Side-chain changes in a nanobody against translation initiation factor 1A

The target is translation initiation factor 1A, a small protein that helps the ribosome begin protein synthesis. The site combines part of its beta sheet, a helix near the C-terminus and the tail that follows.

Target sequence: MKYQPRNTGDEEQVQRTRTPQKGEVLGVVDQMLGAGRMKVRCTDGKERICSVPGKFKRRLWIKMGMVVLVEPWELKGDERGNIIYRYSRAQTKWLIDNGYMTL

Starting nanobody: EVQLVESGGGVVQPGGSLRLSCAASGFTVGKNLMYWYRQAAGIERELIASIATNGKTTYVDSVKGRFTISRDNSENTMYLQMNSLRAEDTGLYYCAALLDRNGPYGFYWGQGTLVTVSS

Structure prediction before any mutation:
């Protein structure tokens, strides 16, 4: 088997799945737009262009199809947001089973 | 392979009704989170209704009381009953599913069915 770069996604923790607080919204990454930007379909029915702020060192981790937690911007928050958390597959299943991925 | 096929769109008068269907293959409708979206000309696609695996339904305010999402697991089909249609309901209607396909979850779309409410 050839050498492969390390994948950091194995650090998932299911025990306490983070849920949205006031002003936060869940979404699914629908498209990678380049330059660190992603199109995210959010559970409030809005589609946002989102990026990972520099203080969150995991921007290279975001792939299409991941569920993320979005903090809409104070200005143009219906169109733009910050990705502030990434959910593992197991955490995403938990969110779905507990009704967080609906309107 | 996953497929979603919408049908039932057409031209109706204001106040009329339509029932849209979303026939699914490659997964079970009743075991997955399902959605209806619509897209009017010049506007981004908007989520309008959802149905969870336990059957709980949710709607945006603009369609509450007029639209009803449902499913028939024996036909593996989701529906959208649209009553009291208005001109602003004109658009391309998509069904969607959030599926676990051996990795990150993915959003899967149909091709859309056109609804035109003539003034």
């Amino acid at each position: 088997m050839k050498y492969q770069p390390r994948n950091t996604g194995d650090e998932e923790q299911v025990q306490r799945t983070r849920t949205p607080q006031k002003g936060e919204v869940l979404g699914v990454v629908d498209q990678m737009l380049g330059a660190g930007r992603m199109k995210v379909r959010c559970t409030d029915g809005k589609e946002r262009i989102c990026s990972v702020p520099g203080k969150f060192k995991r921007r290279l981790w975001i792939k299409m199809g991941m569920v993320v937690l979005v903090e809409p911007w104070e200005l143009k928050g219906d169109e733009r947001g910050n990705i502030i958390y990434r959910y593992s597959r197991a955490q995403t299943k938990w969110l779905i089973d507990n009704g967080y991925m609906t309107l | 392979e996953v497929q979603l096929v919408e049908s039932g769109g057409g031209v109706v008068q204001p106040g009329g009704s339509l029932r849209l269907s979303c026939a699914a293959s490659g997964f079970t409708v009743g075991k997955n989170l399902m959605y209806w979206y619509r897209q009017a000309a010049g506007i981004e696609r908007e989520l309008i209704a959802s149905i969870a695996t336990n059957g709980k339904t949710t709607y945006v305010d603009s369609v509450k009381g007029r639209f009803t999402i449902s499913r028939d697991n024996s036909e593996n089909t989701m529906y959208l009953q649209m009553n009291s249609l208005r001109a602003e309901d004109t658009g391309l209607y998509y069904c969607a599913a959030l599926l676990d396909r051996n990795g990150p979850y993915g959003f899967y779309w149909g091709q859309g069915t056109l609804v035109t409410v003539s003034s």

All structures and outcomes here are computed predictions, and none comes from an experiment. Numbering runs sequentially along each chain and follows no antibody scheme. Mutations are always in the nanobody, and each step is compared with the parent, meaning the best design so far.

Under Thr58→Met, the interface is predicted to weaken. This CDR2 threonine rests against target Leu103 and hydrogen-bonds to its backbone. Methionine reaches target Thr102 as well but gives up the bond, and its length may be awkward so close to the tail. The parent stays.

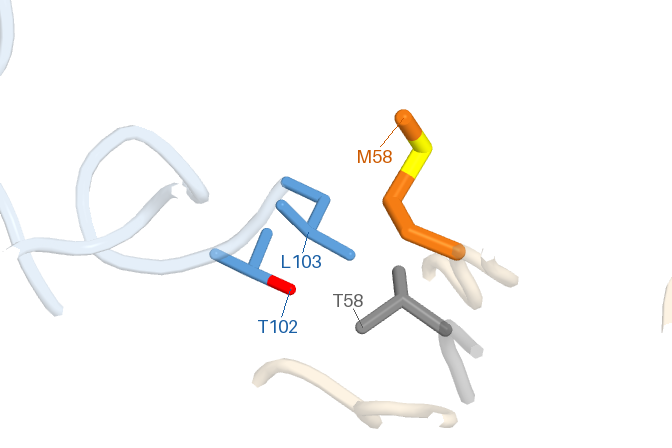
Thr58→Met beside target Thr102 and Leu103, with the old side chain gray, the new one orange and target residues blue. Each close-up shows one of several predicted models, with close polar atoms joined by dashes; the text counts only contacts that most of the models share.

From what the model says, Tyr105→Glu + Phe107→Met likely diminishes binding sharply. In the parent's CDR3, Tyr105 lies against target Thr92 and Ile96 and shares a backbone hydrogen bond with target Gly65, while Phe107 covers target Val28. The variant cannot be placed reliably and is dropped. Losing aromatic packing is a plausible cause, though neither mutation can be blamed alone.

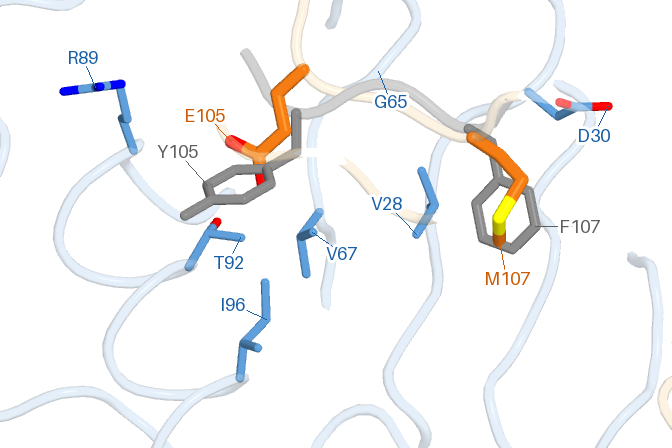
Tyr105→Glu + Phe107→Met laid onto the parent's pose, near target Val28, Gly65, Thr92 and Ile96.

Thr58→Gly seems to help predicted binding. Glycine loses the threonine's hydrogen bond and hardly reaches target Leu103, but nanobody Ser50 now bonds to that residue's backbone and packs against target Thr102. Removing the side chain may let the tail settle against Ser50. This becomes the parent.

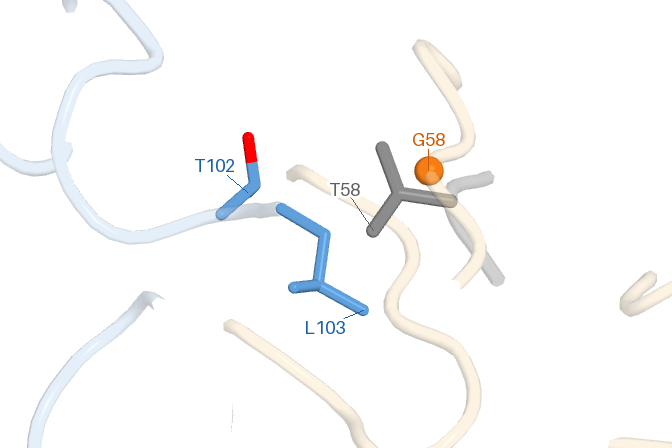
Thr58→Gly with target Thr102 and Leu103.

For binding to the target, Leu33→Val is predicted to be beneficial. At this CDR1 position, both side chains meet the hydrophobic pair of target Ile96 and Met101, so the contacts do not explain the gain. Val33 is carried forward.

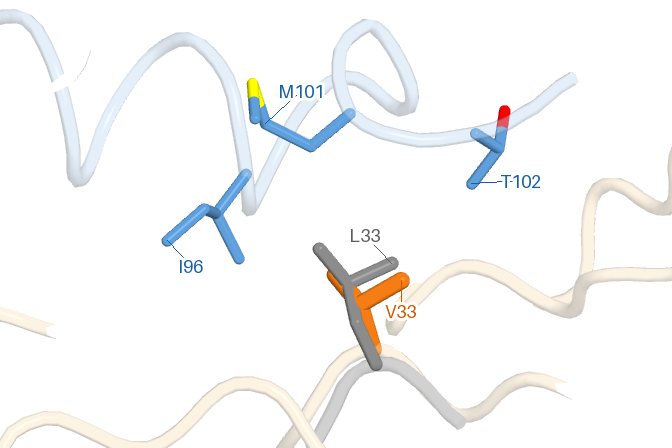
Leu33→Val with target Ile96, Met101 and Thr102.

With Val33→Met, the modelled interface becomes neither stronger nor weaker. Methionine keeps the contacts with target Ile96 and Met101 and adds Thr102. Since this longer residue matches valine, small size alone probably does not explain valine's edge over leucine. Val33 stays.

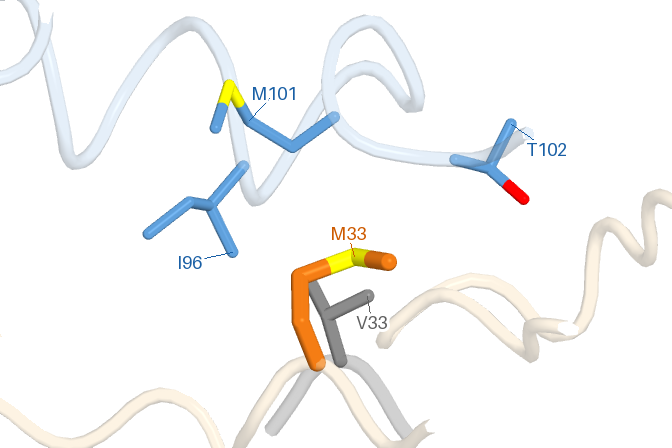
Val33→Met beside target Ile96, Met101 and Thr102.

According to the model, Asn54→Gln likely has little effect on binding. The CDR2 asparagine only grazes target Asp97, Asn98 and Gly99, whereas glutamine packs against Asp97 and hydrogen-bonds to the target backbone at Ile96 and Asp97. The cost of ordering and desolvating a flexible amide may cancel those gains. The mutation is not kept.

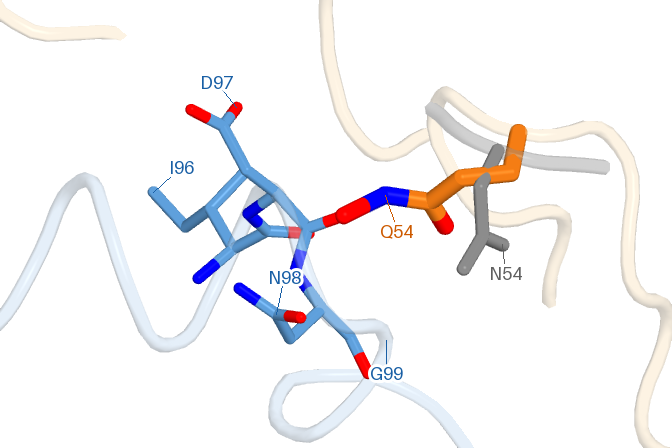
Asn54→Gln with target Ile96, Asp97, Asn98 and Gly99.

Thr53→Arg + Phe107→Thr seems to hurt predicted binding badly. In the parent, Thr53 in CDR2 skims target Ile96 and Asp97, and Phe107 sits against target Val28 and Arg41. No trustworthy pose emerges for the variant, which is set aside. Losing the ring is again a suspect, but the bulky, charged arginine could also be responsible.

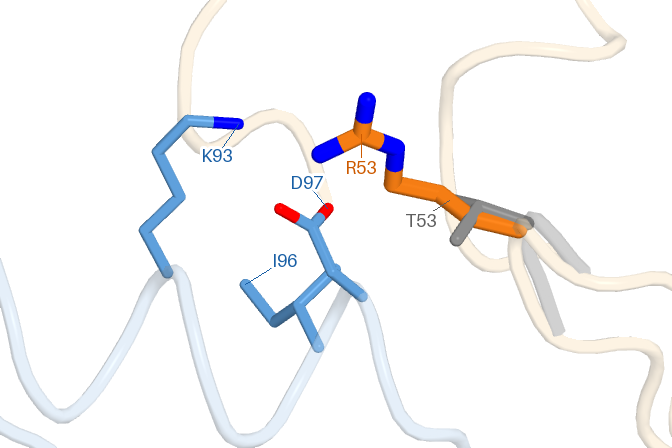
Thr53→Arg laid onto the parent's pose, near target Lys93, Ile96 and Asp97.

For computed binding, Gly103→Asp is strongly detrimental. This CDR3 glycine makes only glancing contact with target Arg89. An acid might look well suited there, yet the variant has no dependable pose. The loop may need glycine's backbone freedom or lack room for a side chain. Gly103 stays.

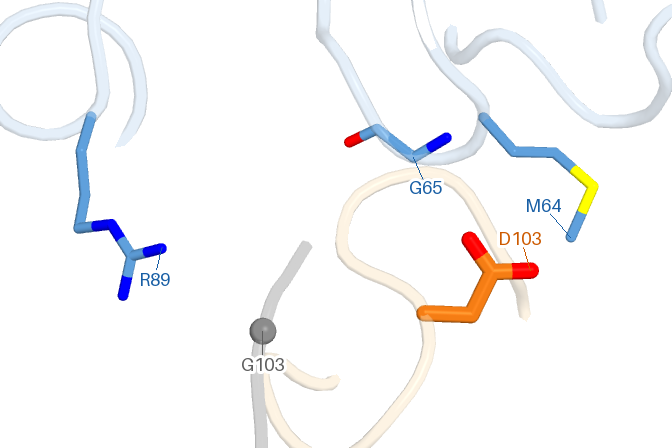
Gly103→Asp laid onto the parent's pose, near target Met64, Gly65 and Arg89.

Under Gly103→Trp + Phe107→Asp, the interface is expected to become much weaker. The pair puts bulk near target Arg89 and a charge where the ring met target Val28 and Arg41. Either could be disruptive, and with the variant's placement uncertain there are no new contacts to interpret. Neither is kept.

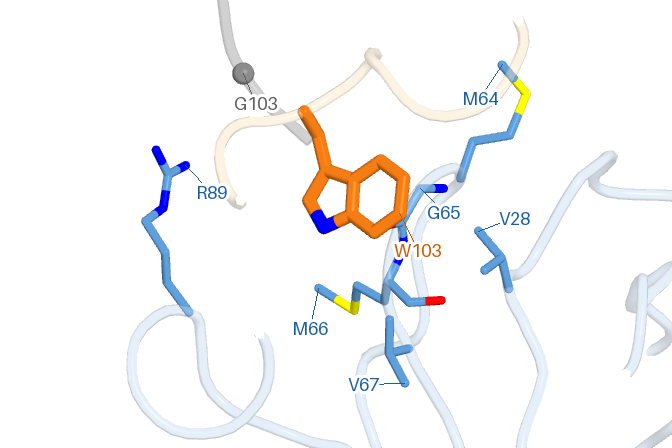
Gly103→Trp laid onto the parent's pose, near target Val28, Met64, Gly65 and Arg89.

The model suggests that Asp100→Glu greatly enhances binding. Both acids form a salt bridge from CDR3 to target Arg89, and with glutamate, nanobody Thr53 gains a hydrogen bond to the backbone of target Ile96. The extra methylene may let the charges pair while CDR2 sits better against the helix. This is the new parent.

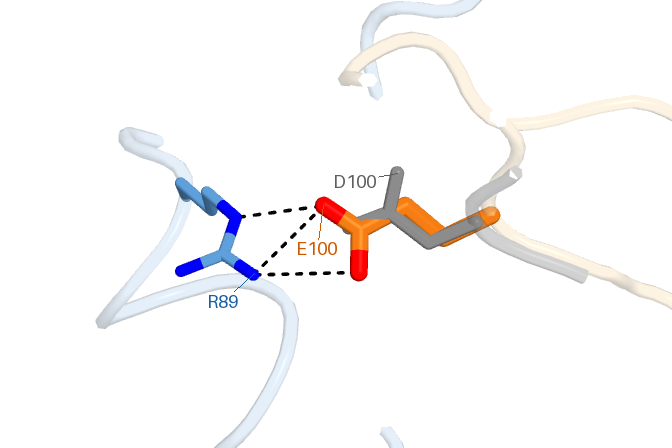
Asp100→Glu with target Arg89.

Leu98→Ile appears to do major harm to predicted binding. The CDR3 leucine spans target Val28 in the sheet and Met101 in the tail, while isoleucine retains only Val28. The two are equally large, so the likely issue is shape: branching nearer the backbone seems to break that bridge. Leu98 stays.

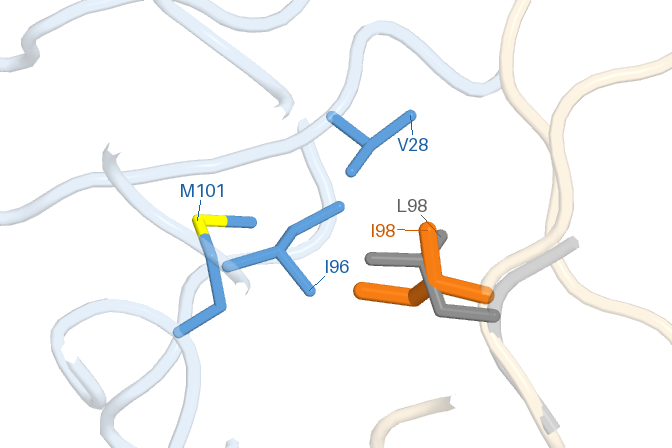
Leu98→Ile with target Val28, Ile96 and Met101.

For modelled binding, Tyr59→Leu is neutral. Either residue at this CDR2 position just brushes target Leu103, so there is probably little to gain or lose. The parent is unchanged.

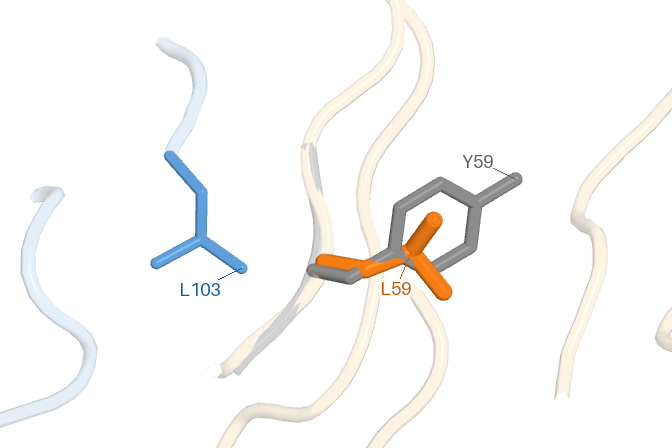
Tyr59→Leu beside target Leu103.

With Ser50→Trp, the predicted interface becomes far weaker. Tryptophan lies against target Thr102 and Leu103 but loses the serine's hydrogen bond to the tail. Nanobody Val33 also loses contact with target Met101, and nanobody Thr53 its bond to target Ile96, suggesting that the ring pushes the partners out of register. A like-charge approach between nanobody Glu44 and target Glu47 disappears too, evidently without compensating. Ser50 stays.

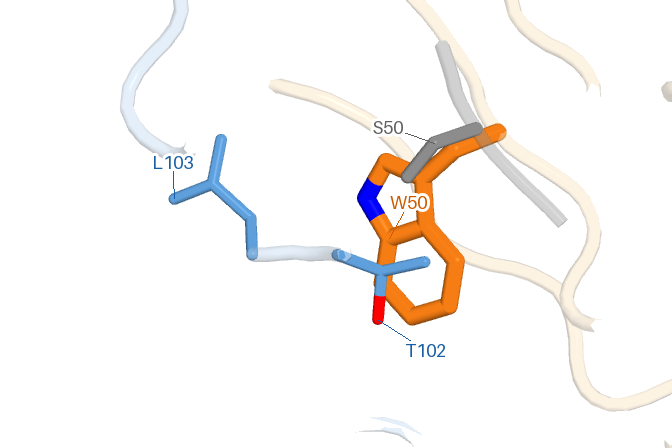
Ser50→Trp with target Thr102 and Leu103.

By the model's account, Val33→Trp likely diminishes binding a great deal. Valine in this parent touches target Met101, while tryptophan spreads over Ile96, Gly99, Met101 and Thr102. Despite that wider footprint, nanobody Thr53 loses its bond to target Ile96, so the ring may act as a wedge. The mutation is dropped.

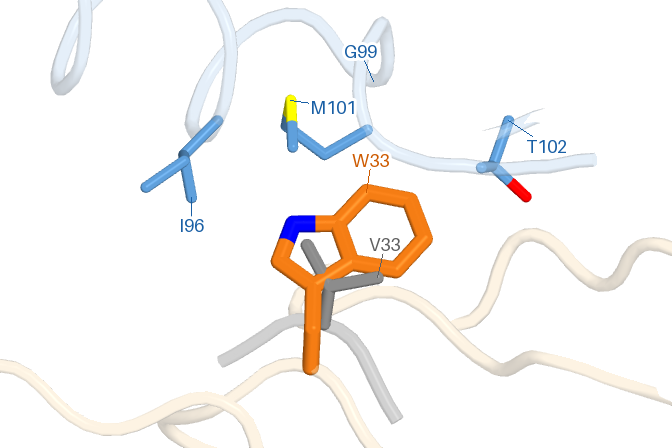
Val33→Trp with target Ile96, Gly99, Met101 and Thr102.

Ile51→Leu + Pro104→Ala seems to help computed binding. Position 51 in CDR2 only grazes target Thr102 before and after. In CDR3, proline's packing against target Gly65 gives way to alanine's faint contact with Met64 and Gly65. These contacts do not explain the gain, and neither mutation is tested alone. Both are carried forward.

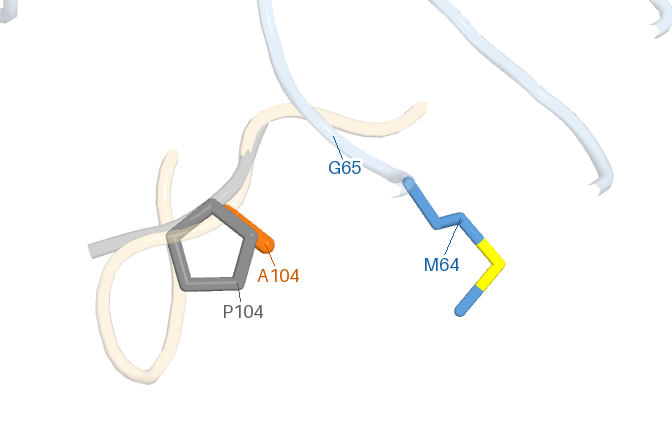
Pro104→Ala with target Met64 and Gly65.

For binding, Ala52→His is predicted to be detrimental. The CDR2 alanine scarcely meets target Gly99 and Thr102. Histidine packs against both and hydrogen-bonds to the target backbone at Ile96 and Gly99, while nanobody Ala104 and Tyr105 gain packing against target Gly65 and Val67, respectively. However, nanobody Val33 loses target Ile96 and Met101, and nanobody Thr53 loses its hydrogen bond. The new contacts apparently displace more useful ones, and Ala52 stays.

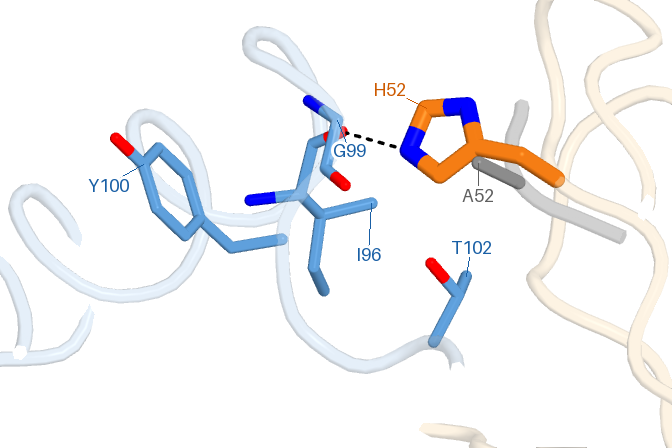
Ala52→His with target Ile96, Gly99, Tyr100 and Thr102.

Under Ser50→Met, the interface is expected to weaken. Methionine touches target Thr43, Thr102 and Leu103 but, like tryptophan, forfeits the backbone hydrogen bond. Nanobody Val60 and Leu98 also come away from target Leu103 and Met101, respectively. A small hydroxyl appears to suit this spot better than hydrophobic bulk, and the parent stands.

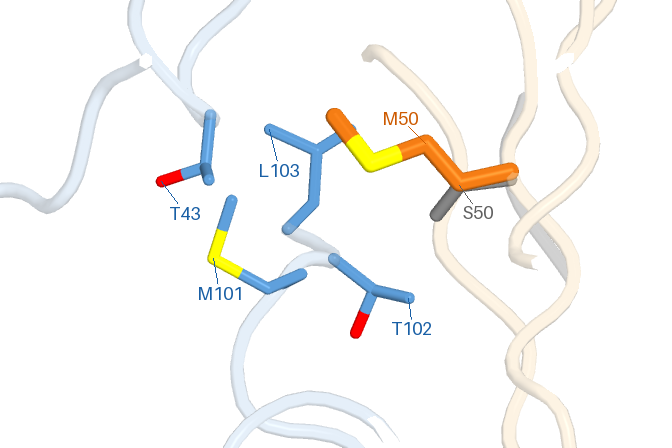
Ser50→Met with target Thr43, Met101, Thr102 and Leu103.

Gly58→Ala seems not to matter for predicted binding. The methyl group turns a faint contact with target Leu103 into packing, while nanobody Lys56 stops packing against target Gly99. There appears to be room for a methyl here, though no net benefit. Gly58 stays.

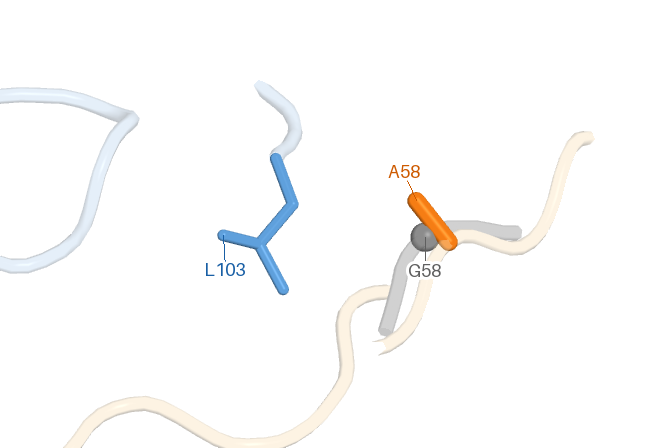
Gly58→Ala beside target Leu103.

The best design overall carries Leu33→Val + Ile51→Leu + Thr58→Gly + Asp100→Glu + Pro104→Ala. It is predicted to bind far better than the start, with a confidently modelled interface.

Final nanobody: EVQLVESGGGVVQPGGSLRLSCAASGFTVGKNVMYWYRQAAGIERELIASLATNGKTGYVDSVKGRFTISRDNSENTMYLQMNSLRAEDTGLYYCAALLERNGAYGFYWGQGTLVTVSS

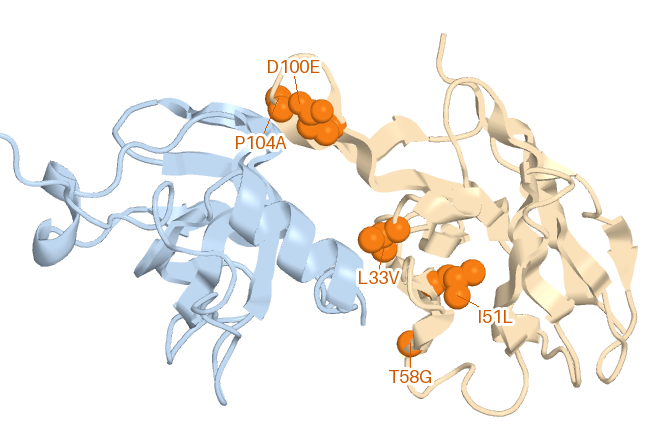
The whole final complex, with the target pale blue, the nanobody pale orange and side chains that differ from the start as orange spheres.

The predictions favor a binder that covers target Val28, Ile96 and Met101 with well-fitted hydrophobic side chains. On the nanobody, that means leucine at 98, valine or methionine at 33, and probably the rings of Tyr105 and Phe107, although those are only changed alongside other mutations. Nanobody Leu47 and Val60 against target Leu103, and nanobody Trp109 against target Arg41, extend the packing but are untested.

They also favor hydrogen bonds to the target's backbone along the helix end and tail, supplied by nanobody Tyr35, Ser50, Thr53 and Lys56, with glycine or alanine at 58 apparently leaving room. Glutamate is preferred to aspartate at nanobody position 100, although its salt bridge to target Arg89 is not among the final model's contacts.

In the nanobody, the predictions argue against tryptophan at 33, bulky residues at 50 and 52, methionine at 58, isoleucine at 98 and replacing Gly103. On this surface, a larger side chain that adds contacts of its own tends to fare worse when it costs its neighbors theirs.